Student: The target is phosphoribosylaminoimidazolesuccinocarboxamide synthase from Lactobacillales: MTIIPLEVVLRNVTAGSFSKRFGVEEGLDLETPIVEFYYKNDELDDPFINDEHVKFLNIANDEQIAYIKEETRRINELLKDWFAQIGLRLIDFKLEFGFDKDGKIILADEFSPDNCRLWDAEGHHMDKDVFRRDLGSLTDVYKVVLEKLQGLK

The starting design is a 68-residue minibinder: SPEEERLRLAVEIILEILNNPEYDRPLKEFLVAFLIDREEMEEILEYARRNFSEEDYRRVREILEAIQ

A model of the two together, with the target as the first chain:
Amino acid sequence: MTIIPLEVVLRNVTAGSFSKRFGVEEGLDLETPIVEFYYKNDELDDPFINDEHVKFLNIANDEQIAYIKEETRRINELLKDWFAQIGLRLIDFKLEFGFDKDGKIILADEFSPDNCRLWDAEGHHMDKDVFRRDLGSLTDVYKVVLEKLQGLK
Amino acid sequence: SPEEERLRLAVEIILEILNNPEYDRPLKEFLVAFLIDREEMEEILEYARRNFSEEDYRRVREILEAIQ
């Protein structure tokens, strides 16, 4: 797989650098999730770029950009709904894409929970360790999760 | 015991995720990595080996190794 040097960020809720950059309160739902691009280049410290920059830098063409955005939005709907069923609010996440041997765009291996932000209903930052600790025993967490997974079938 | 119940539930969760045809492999790995405690992976594998079918054990082992 050849990595596309594009960090794709989707935001459902104002938080972190987004809130600081635009001077807006954290915790506001975005009616339409916002997709942001960053140029993955360590020497440049991964600068923010828009669609026209992506094309100029020969990172991706119009059809590829549209596909990446559509896939990112599809993944967002799945994760957002999944986490909501266990009481977690998906704030934002980062994706990377690559080309397989046939030139098809595929999700890169760095798709992991470490690249997303989750809050509980009270706005407390959650990760997998905090989530498991804050819901009491891990057994209780697993019972809830299993019921949700079985109900989604 | 409470420990055995937790390990059983962990194996069942992994299998439910693996059996969902709507999840592609990257999403299955994402969900397992979120839910499963790395400190318990060896115990989960041993429990699956002893208490689940050979096929189910292999599937659980494969995904836990993939997310290490």
């Amino acid at each position: 797989m050849t990595i596309i040097p594009l960090e794709v960020v989707l935001r459902n809720v104002t938080a972190g650098s987004f809130s600081k950059r635009f001077g807006v309160e954290e915790g506001l739902d975005l009616e339409t999730p916002i997709v942001e691009f960053y140029y993955k280049n360590d020497e440049l410290d991964d600068p923010f770029i828009n669609d026209e920059h992506v094309k100029f830098l020969n990172i991706a063409n119009d059809e590829q950009i549209a596909y990446i955005k559509e896939e990112t939005r599809r993944i967002n709907e799945l994760l957002k709904d999944w986490f909501a069923q266990i009481g977690l609010r998906l704030i934002d996440f980062k994706l990377e894409f690559g080309f397989d041997k046939d030139g098809k765009i595929i999700l890169a291996d760095e798709f992991s929970p470490d690249n997303c932000r989750l809050w509980d209903a009270e706005g407390h930052h959650m990760d997998k360790d905090v989530f498991r600790r804050d819901l009491g025993s891990l057994t209780d967490v697993y019972k809830v999760v299993l019921e949700k997974l079985q109900g989604l079938k | 015991s409470p420990e055995e119940e937790r390990l059983r539930l962990a194996v069942e969760i992994i299998l439910e995720i693996l059996n969902n045809p709507e999840y592609d492999r990257p999403l299955k790995e994402f969900l397992v990595a979120f839910l499963i405690d790395r400190e318990e992976m060896e115990e989960i594998l041993e429990y699956a080996r002893r208490n689940f079918s050979e096929e189910d054990y292999r599937r659980v082992r494969e995904i836990l190794e993939a997310i290490q």

How does it sit?

Tutor: Its first helix lies along the target's Y142, V145, L146 and L149. Its second presents L27, F30, L31, F34 and L35 to a largely hydrophobic surface around the target's L79, W82, F83, P113 and F131. Residues we number above 68 always belong to the target, the rest to the binder. All structures and binding outcomes here are computed predictions, not measurements.

Student: Binder I13 touches target Y142, V145, L146 and L149, while F30 touches L79, F83, F111, S112 and P113. Would I13L/F30Y lose grip?

Tutor: Yes, its predicted grip loosens. L13 loses L149, and Y30 leaves F83, S112 and P113 for I75, L95 and L107. The added hydroxyl may redirect the ring, though either replacement could be responsible.

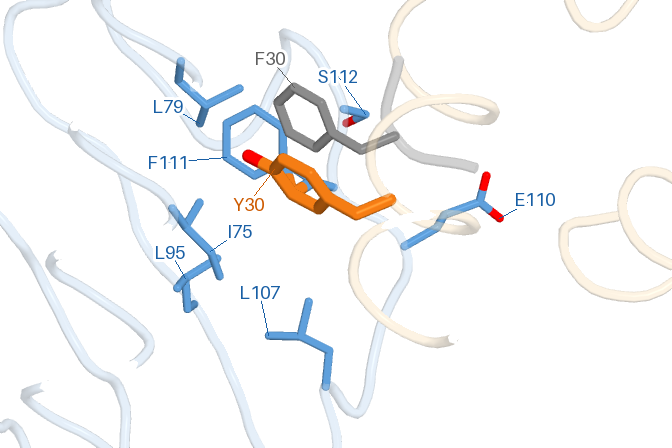
F30Y near target L79, L107 and F111, with the old side chain gray, the new one orange and target residues blue. These views use one predicted model apiece and draw its polar contacts as dashes; the description keeps to bonds found in a majority of the models.

Student: D37, in the loop after the second helix, rests against target R132. Would D37P be a step backward?

Tutor: No, a predicted step forward, making it the running best. P37 keeps R132 and adds L138, while F34 gains a backbone hydrogen bond to R132. Proline probably steadies the loop and offers leucine a nonpolar neighbor.

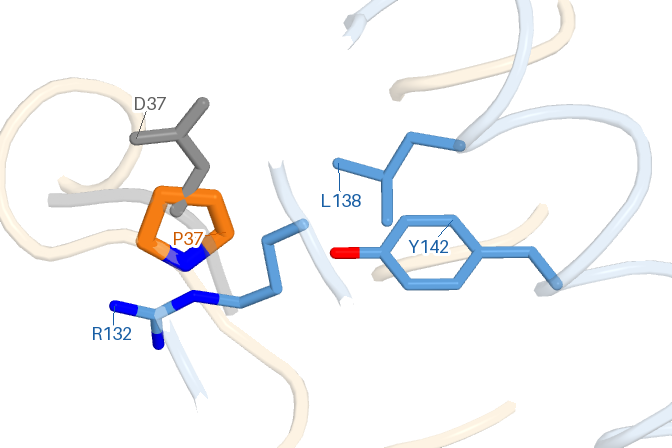
D37P with target R132, L138 and Y142.

Student: E12 touches target L146, and K28 has no lasting target contact. True or false: E12M/K28D would outperform the running best.

Tutor: True, it is predicted to, and both replacements carry forward. M12 still touches L146, and D28 stays off the target. Methionine plausibly suits that leucine better than charged glutamate does, but its contribution isn't isolated.

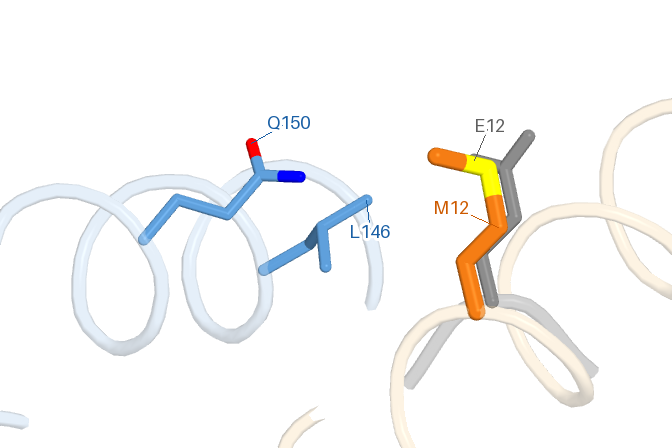
E12M with target L146 and Q150.

Student: A10 sits against target Y142. Would A10F outcompete the running best?

Tutor: No, it is expected to lose badly. F10 still meets Y142, but binder R6 loses L138, T139 and Y142. The large ring probably crowds a spot where alanine lets the helices approach closely.

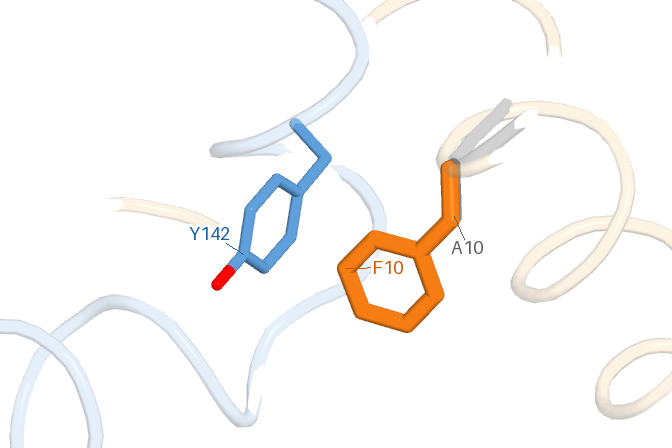
A10F with target Y142.

Student: F30 still lies among target L79, F83 and F111 through P113. Would F30L loosen the binder's hold?

Tutor: Yes, sharply, in the prediction. The binder shifts, and L30 touches only L78. Leucine is hydrophobic too, but apparently cannot replace the broad, flat ring.

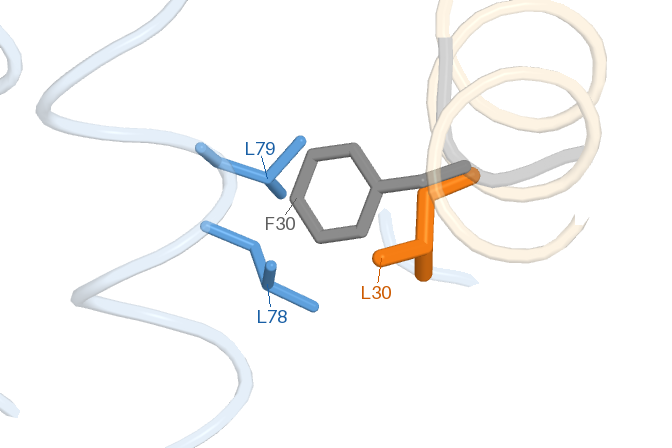
F30L with target L78 and L79, the old binder laid onto the new pose.

Student: D24 forms a salt bridge with target R74, close to the like-charged E71. L35 touches W82 and V145, and its backbone hydrogen-bonds to Y142. Would D24K/L35E be a setback?

Tutor: Yes, predicted binding worsens greatly, and no reliable binding arrangement emerges. Lysine could repel R74, and glutamate would bring charge into a hydrophobic patch. Either might be enough.

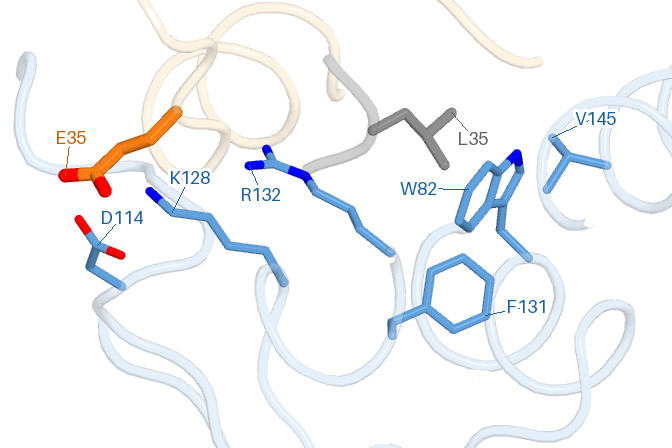
L35E near target W82, F131 and V145, the variant laid onto the earlier design's pose.

Student: I36 touches target Y142 and makes a backbone hydrogen bond to R132. True or false: I36F would bind better.

Tutor: False, it is predicted to underperform by far. F36 keeps those contacts, but L35 loses its hydrogen bond to Y142, and P37 loses L138. The extra bulk may displace its neighbors.

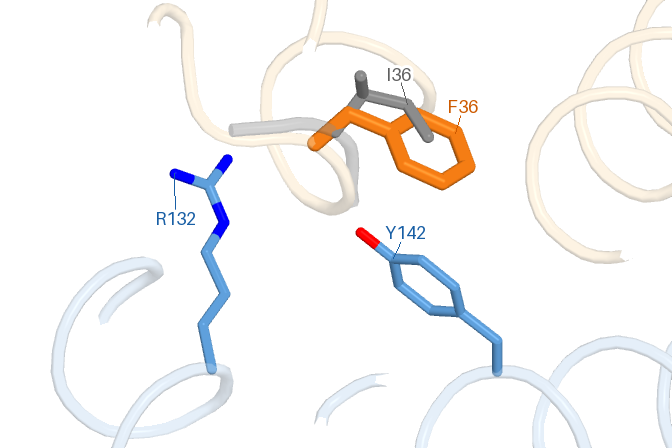
I36F with target R132 and Y142.

Student: F34 nestles among target W82, F83, L88, P113, L118, K128 and F131, its backbone bonded to R132. Would F34I outcompete the running best?

Tutor: No, the prediction has it losing heavily. I34 retains only F83 and P113. A shorter, branched side chain probably leaves this pocket underfilled.

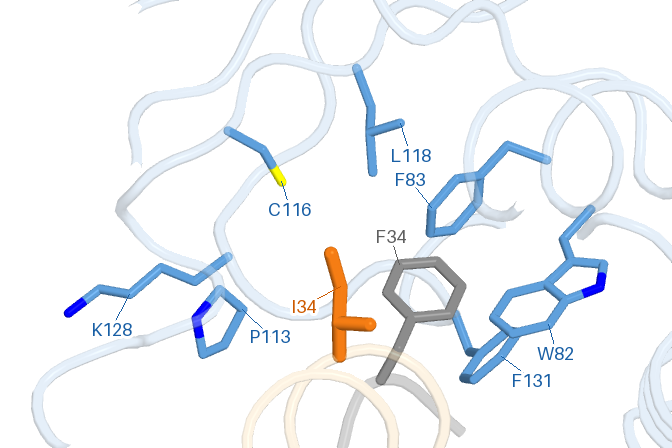
F34I with target F83, P113, L118 and F131.

Student: L27 touches target L78, L79 and F111, and F34 occupies that pocket. Would L27F/F34L lose grip?

Tutor: Yes, its modeled grip is much weaker. F27 keeps only L79, and L34 only F83, P113 and F131. Both positions lose partners, so a ring added at one apparently doesn't compensate for a ring removed at the other.

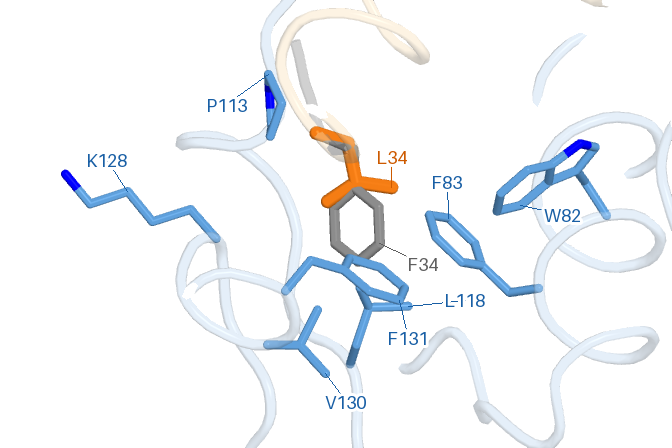
F34L with target F83, P113, L118 and F131.

Student: Y23, in the loop before the second helix, now just grazes target W82. Would Y23I be a step backward?

Tutor: Yes, a large predicted one. I23 does settle against W82, but D24 loses its salt bridge to R74, and P26 loses F111. Tyrosine may help position the loop and the start of the helix.

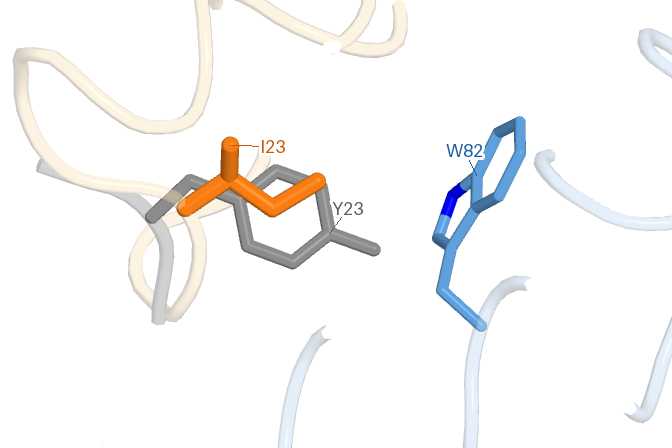
Y23I with target W82.

Student: A33 touches target P113, with a backbone hydrogen bond to R132, and P37 touches R132 and L138. True or false: A33D/P37D would beat the running best.

Tutor: False, its predicted binding is far poorer. D33 gains a salt bridge to K128 but loses the backbone bond, while D37 only skims its neighbors. Undoing the helpful proline probably contributes, and the new salt bridge doesn't rescue the pair.

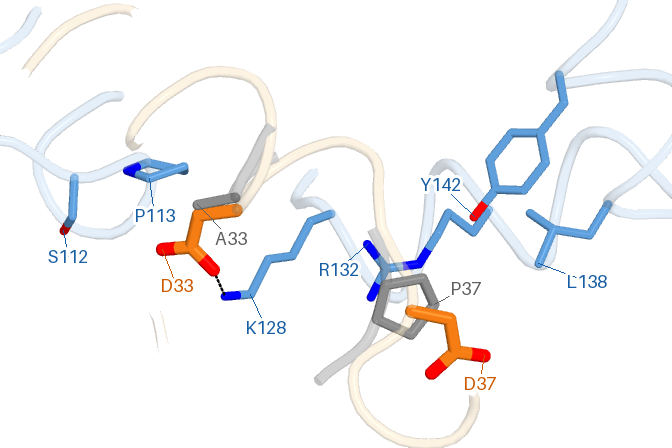
A33D/P37D with target P113, K128, R132 and L138.

Student: A33 retains those contacts, and E40, in the third helix, brushes target L138. Would A33S/E40D outcompete the running best?

Tutor: Yes, plausibly it would, and this predicted gain carries forward. S33 keeps the backbone bond to R132 but loses P113, while D40 still only brushes L138. The contacts don't explain the improvement or show which replacement matters.

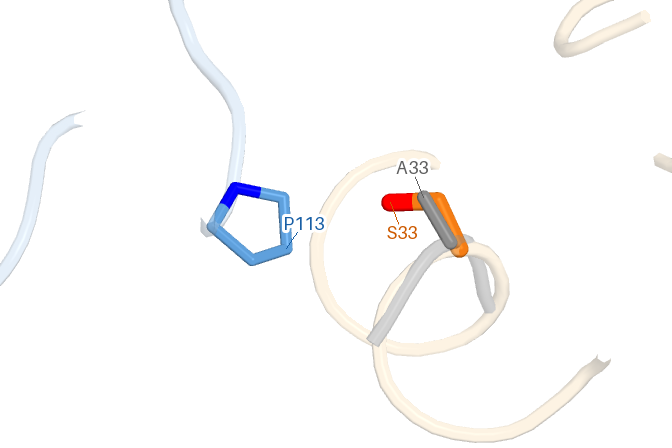
A33S with target P113.

Student: F30 remains in its patch around target F83 and F111, and D40 skims L138. Would F30I/D40H lose grip?

Tutor: Yes, its predicted grip loosens greatly. I30 keeps only L79 and F111, P26 loses L107 and F111, and H40 makes only glancing contacts. Given F30L, I suspect the missing ring, though histidine may contribute.

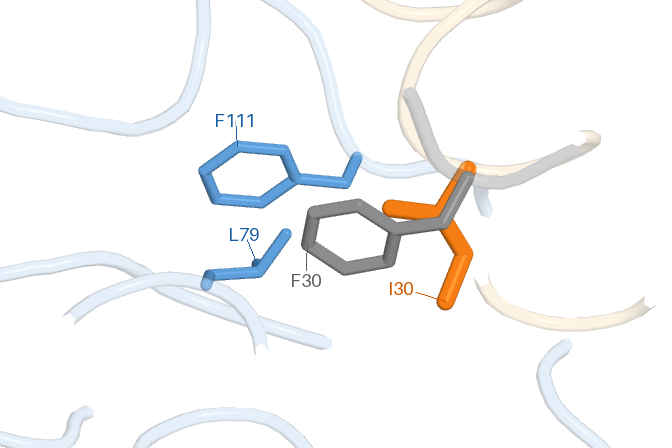
F30I with target L79 and F111, the old binder laid onto the new pose.

Student: F34 still spans the pocket from target W82 to F131. Would F34L alone be a step backward?

Tutor: Yes, computed binding is far worse. L34 holds only F83 and P113, and binder F30 also loses F83. Like isoleucine, leucine seems too small, and the damage extends along the helix.

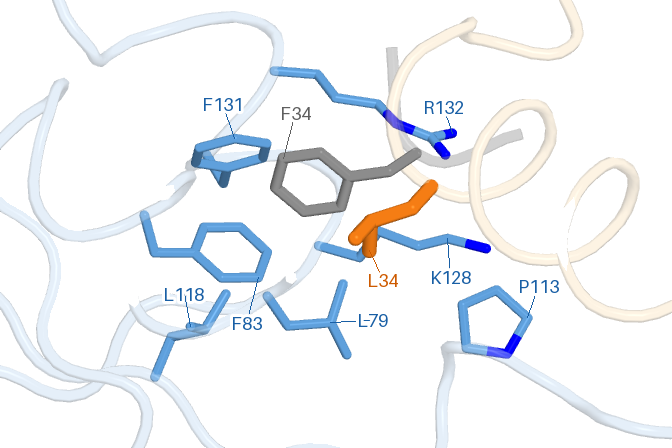
F34L with target F83, P113, L118 and F131.

Student: L35 touches target W82, F131 and V145 and hydrogen-bonds to Y142, while P37 touches R132 and L138. True or false: L35I/P37W would outperform the running best.

Tutor: False, it falls far behind in the prediction. I35 loses F131 and its backbone bond. W37 adds L135 and its own backbone bond to Y142, but S33 loses its bond to R132. Altered branching or the loss of proline's rigidity may upset this stretch.

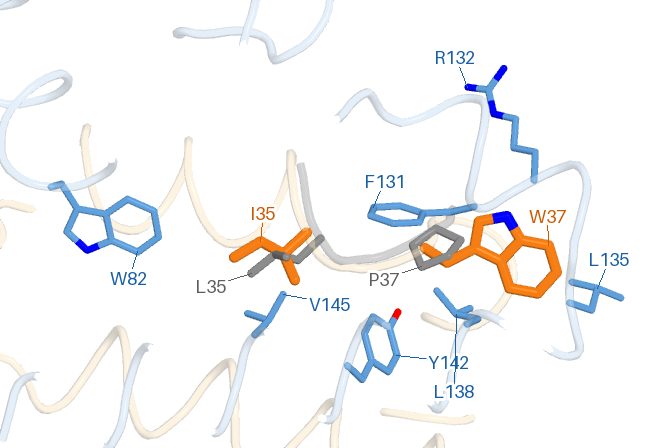
L35I/P37W with target W82, F131, R132, L135 and Y142.

Student: P26 touches target L107 and F111, and L35 sits by W82, F131 and V145. Would P26N/L35D outcompete the running best?

Tutor: No, it is expected to lose by a wide margin, with no dependable pose. Both replacements put polar groups at hydrophobic contacts. This echoes the L35E variant, although neither acidic replacement appears alone.

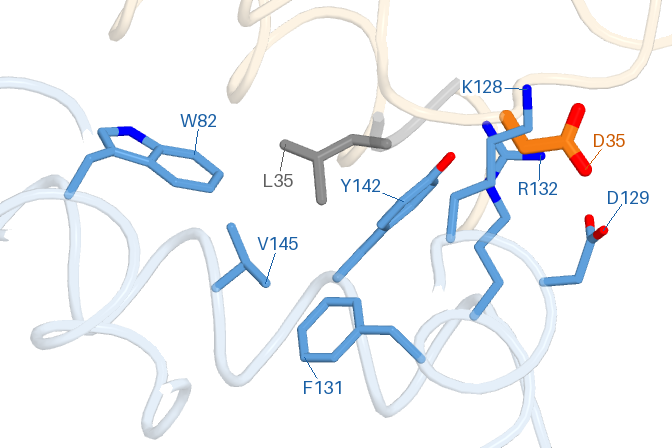
L35D near target W82, F131 and V145, the variant laid onto the earlier design's pose.

Student: L9 touches target Y142 and K143, and E16 touches L149 and Q150. Would L9I/E16D weaken the grip?

Tutor: Yes, the predicted weakening is large. I9 adds L146, but the shorter D16 scarcely reaches L149 and K153, and hydrogen bonds at binder positions 35 and 36 rearrange. Both new residues favor helices less, which might disturb the fit.

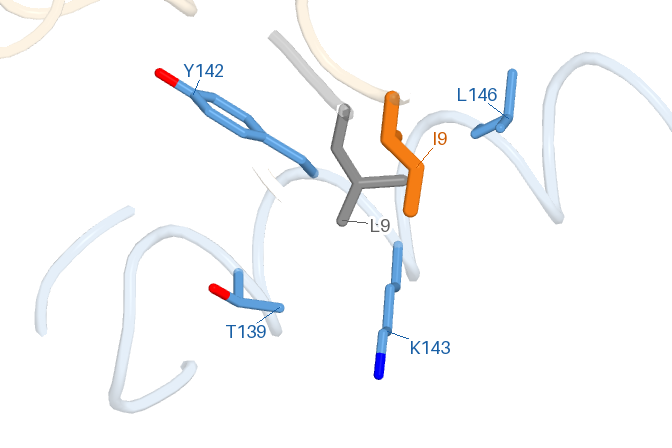
L9I with target Y142, K143 and L146.

Student: In the current running best, Y23 rests against target W82. Would Y23I be a step backward here?

Tutor: Yes, again a large predicted loss. This time I23 hardly reaches W82, F34 loses W82, and P26 again loses F111. Since isoleucine fares badly with or without a firm W82 contact, tyrosine may matter for positioning its neighbors.

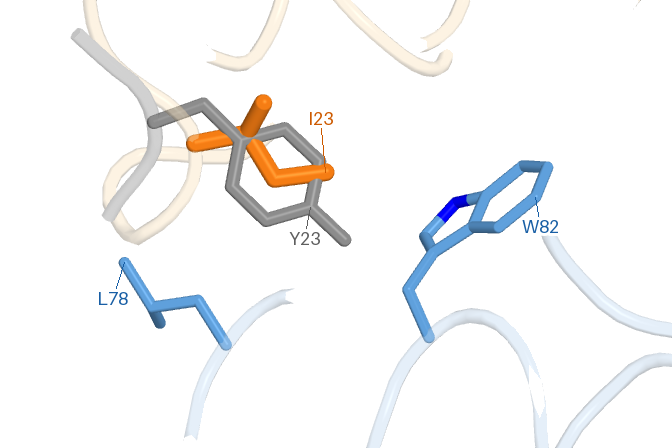
Y23I with target L78 and W82.

Student: F30 touches target L79, F83 and F111 through P113, and D40 grazes L138. True or false: F30M/D40V would bind better.

Tutor: False, it is predicted to be far worse. The binder shifts, M30 touches only I75 and L79, and V40 makes no stable contact. Flexible methionine probably cannot anchor the helix as the ring does, though valine's share is unknown.

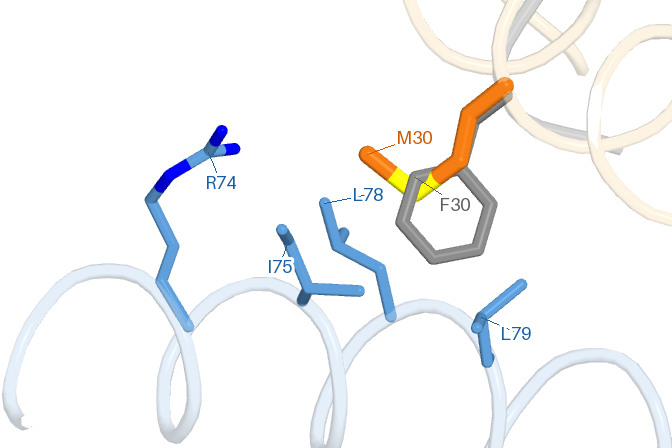
F30M with target I75, L78 and L79, the old binder laid onto the new pose.

Student: Which design is best overall?

Tutor: The one carrying E12M/K28D/A33S/D37P/E40D, with a confidently modeled interface and far better predicted binding than the start: SPEEERLRLAVMIILEILNNPEYDRPLDEFLVSFLIPREDMEEILEYARRNFSEEDYRRVREILEAIQ

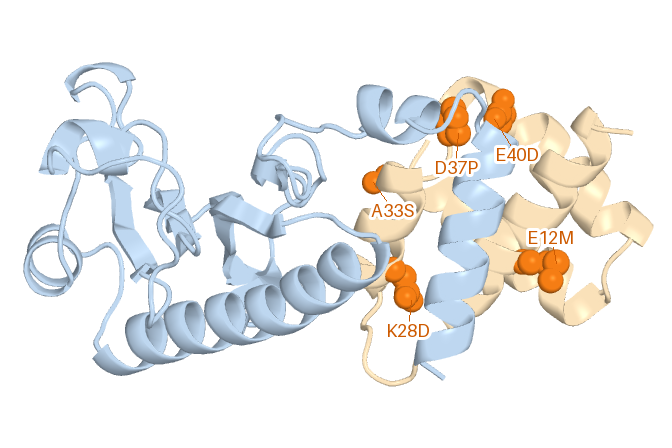
The whole final complex, target pale blue and binder pale orange, with side chains that differ from the start as orange spheres.

Student: So what does this target want from a binder?

Tutor: The predictions favor phenylalanines at binder positions 30 and 34, flanking target F83 and P113, supported by hydrophobic P26, L27, L31 and L35. They favor tyrosine at 23, beside W82, and the best design keeps D24 paired with R74.

Along the target's Y142 helix, they favor small A10 among nonpolar L9, M12 and I13, with E16 reaching L149 and Q150. Near R132 and L138, they favor I36, proline at 37 and a backbone placed to hydrogen-bond. M12, D28, S33 and D40 are supported only in their pairs.

They disfavor aliphatic substitutes for either phenylalanine, bulky rings at 10 or 36, and probably negative charge at 35. An added contact or salt bridge appears to be worth little when it costs the surrounding fit.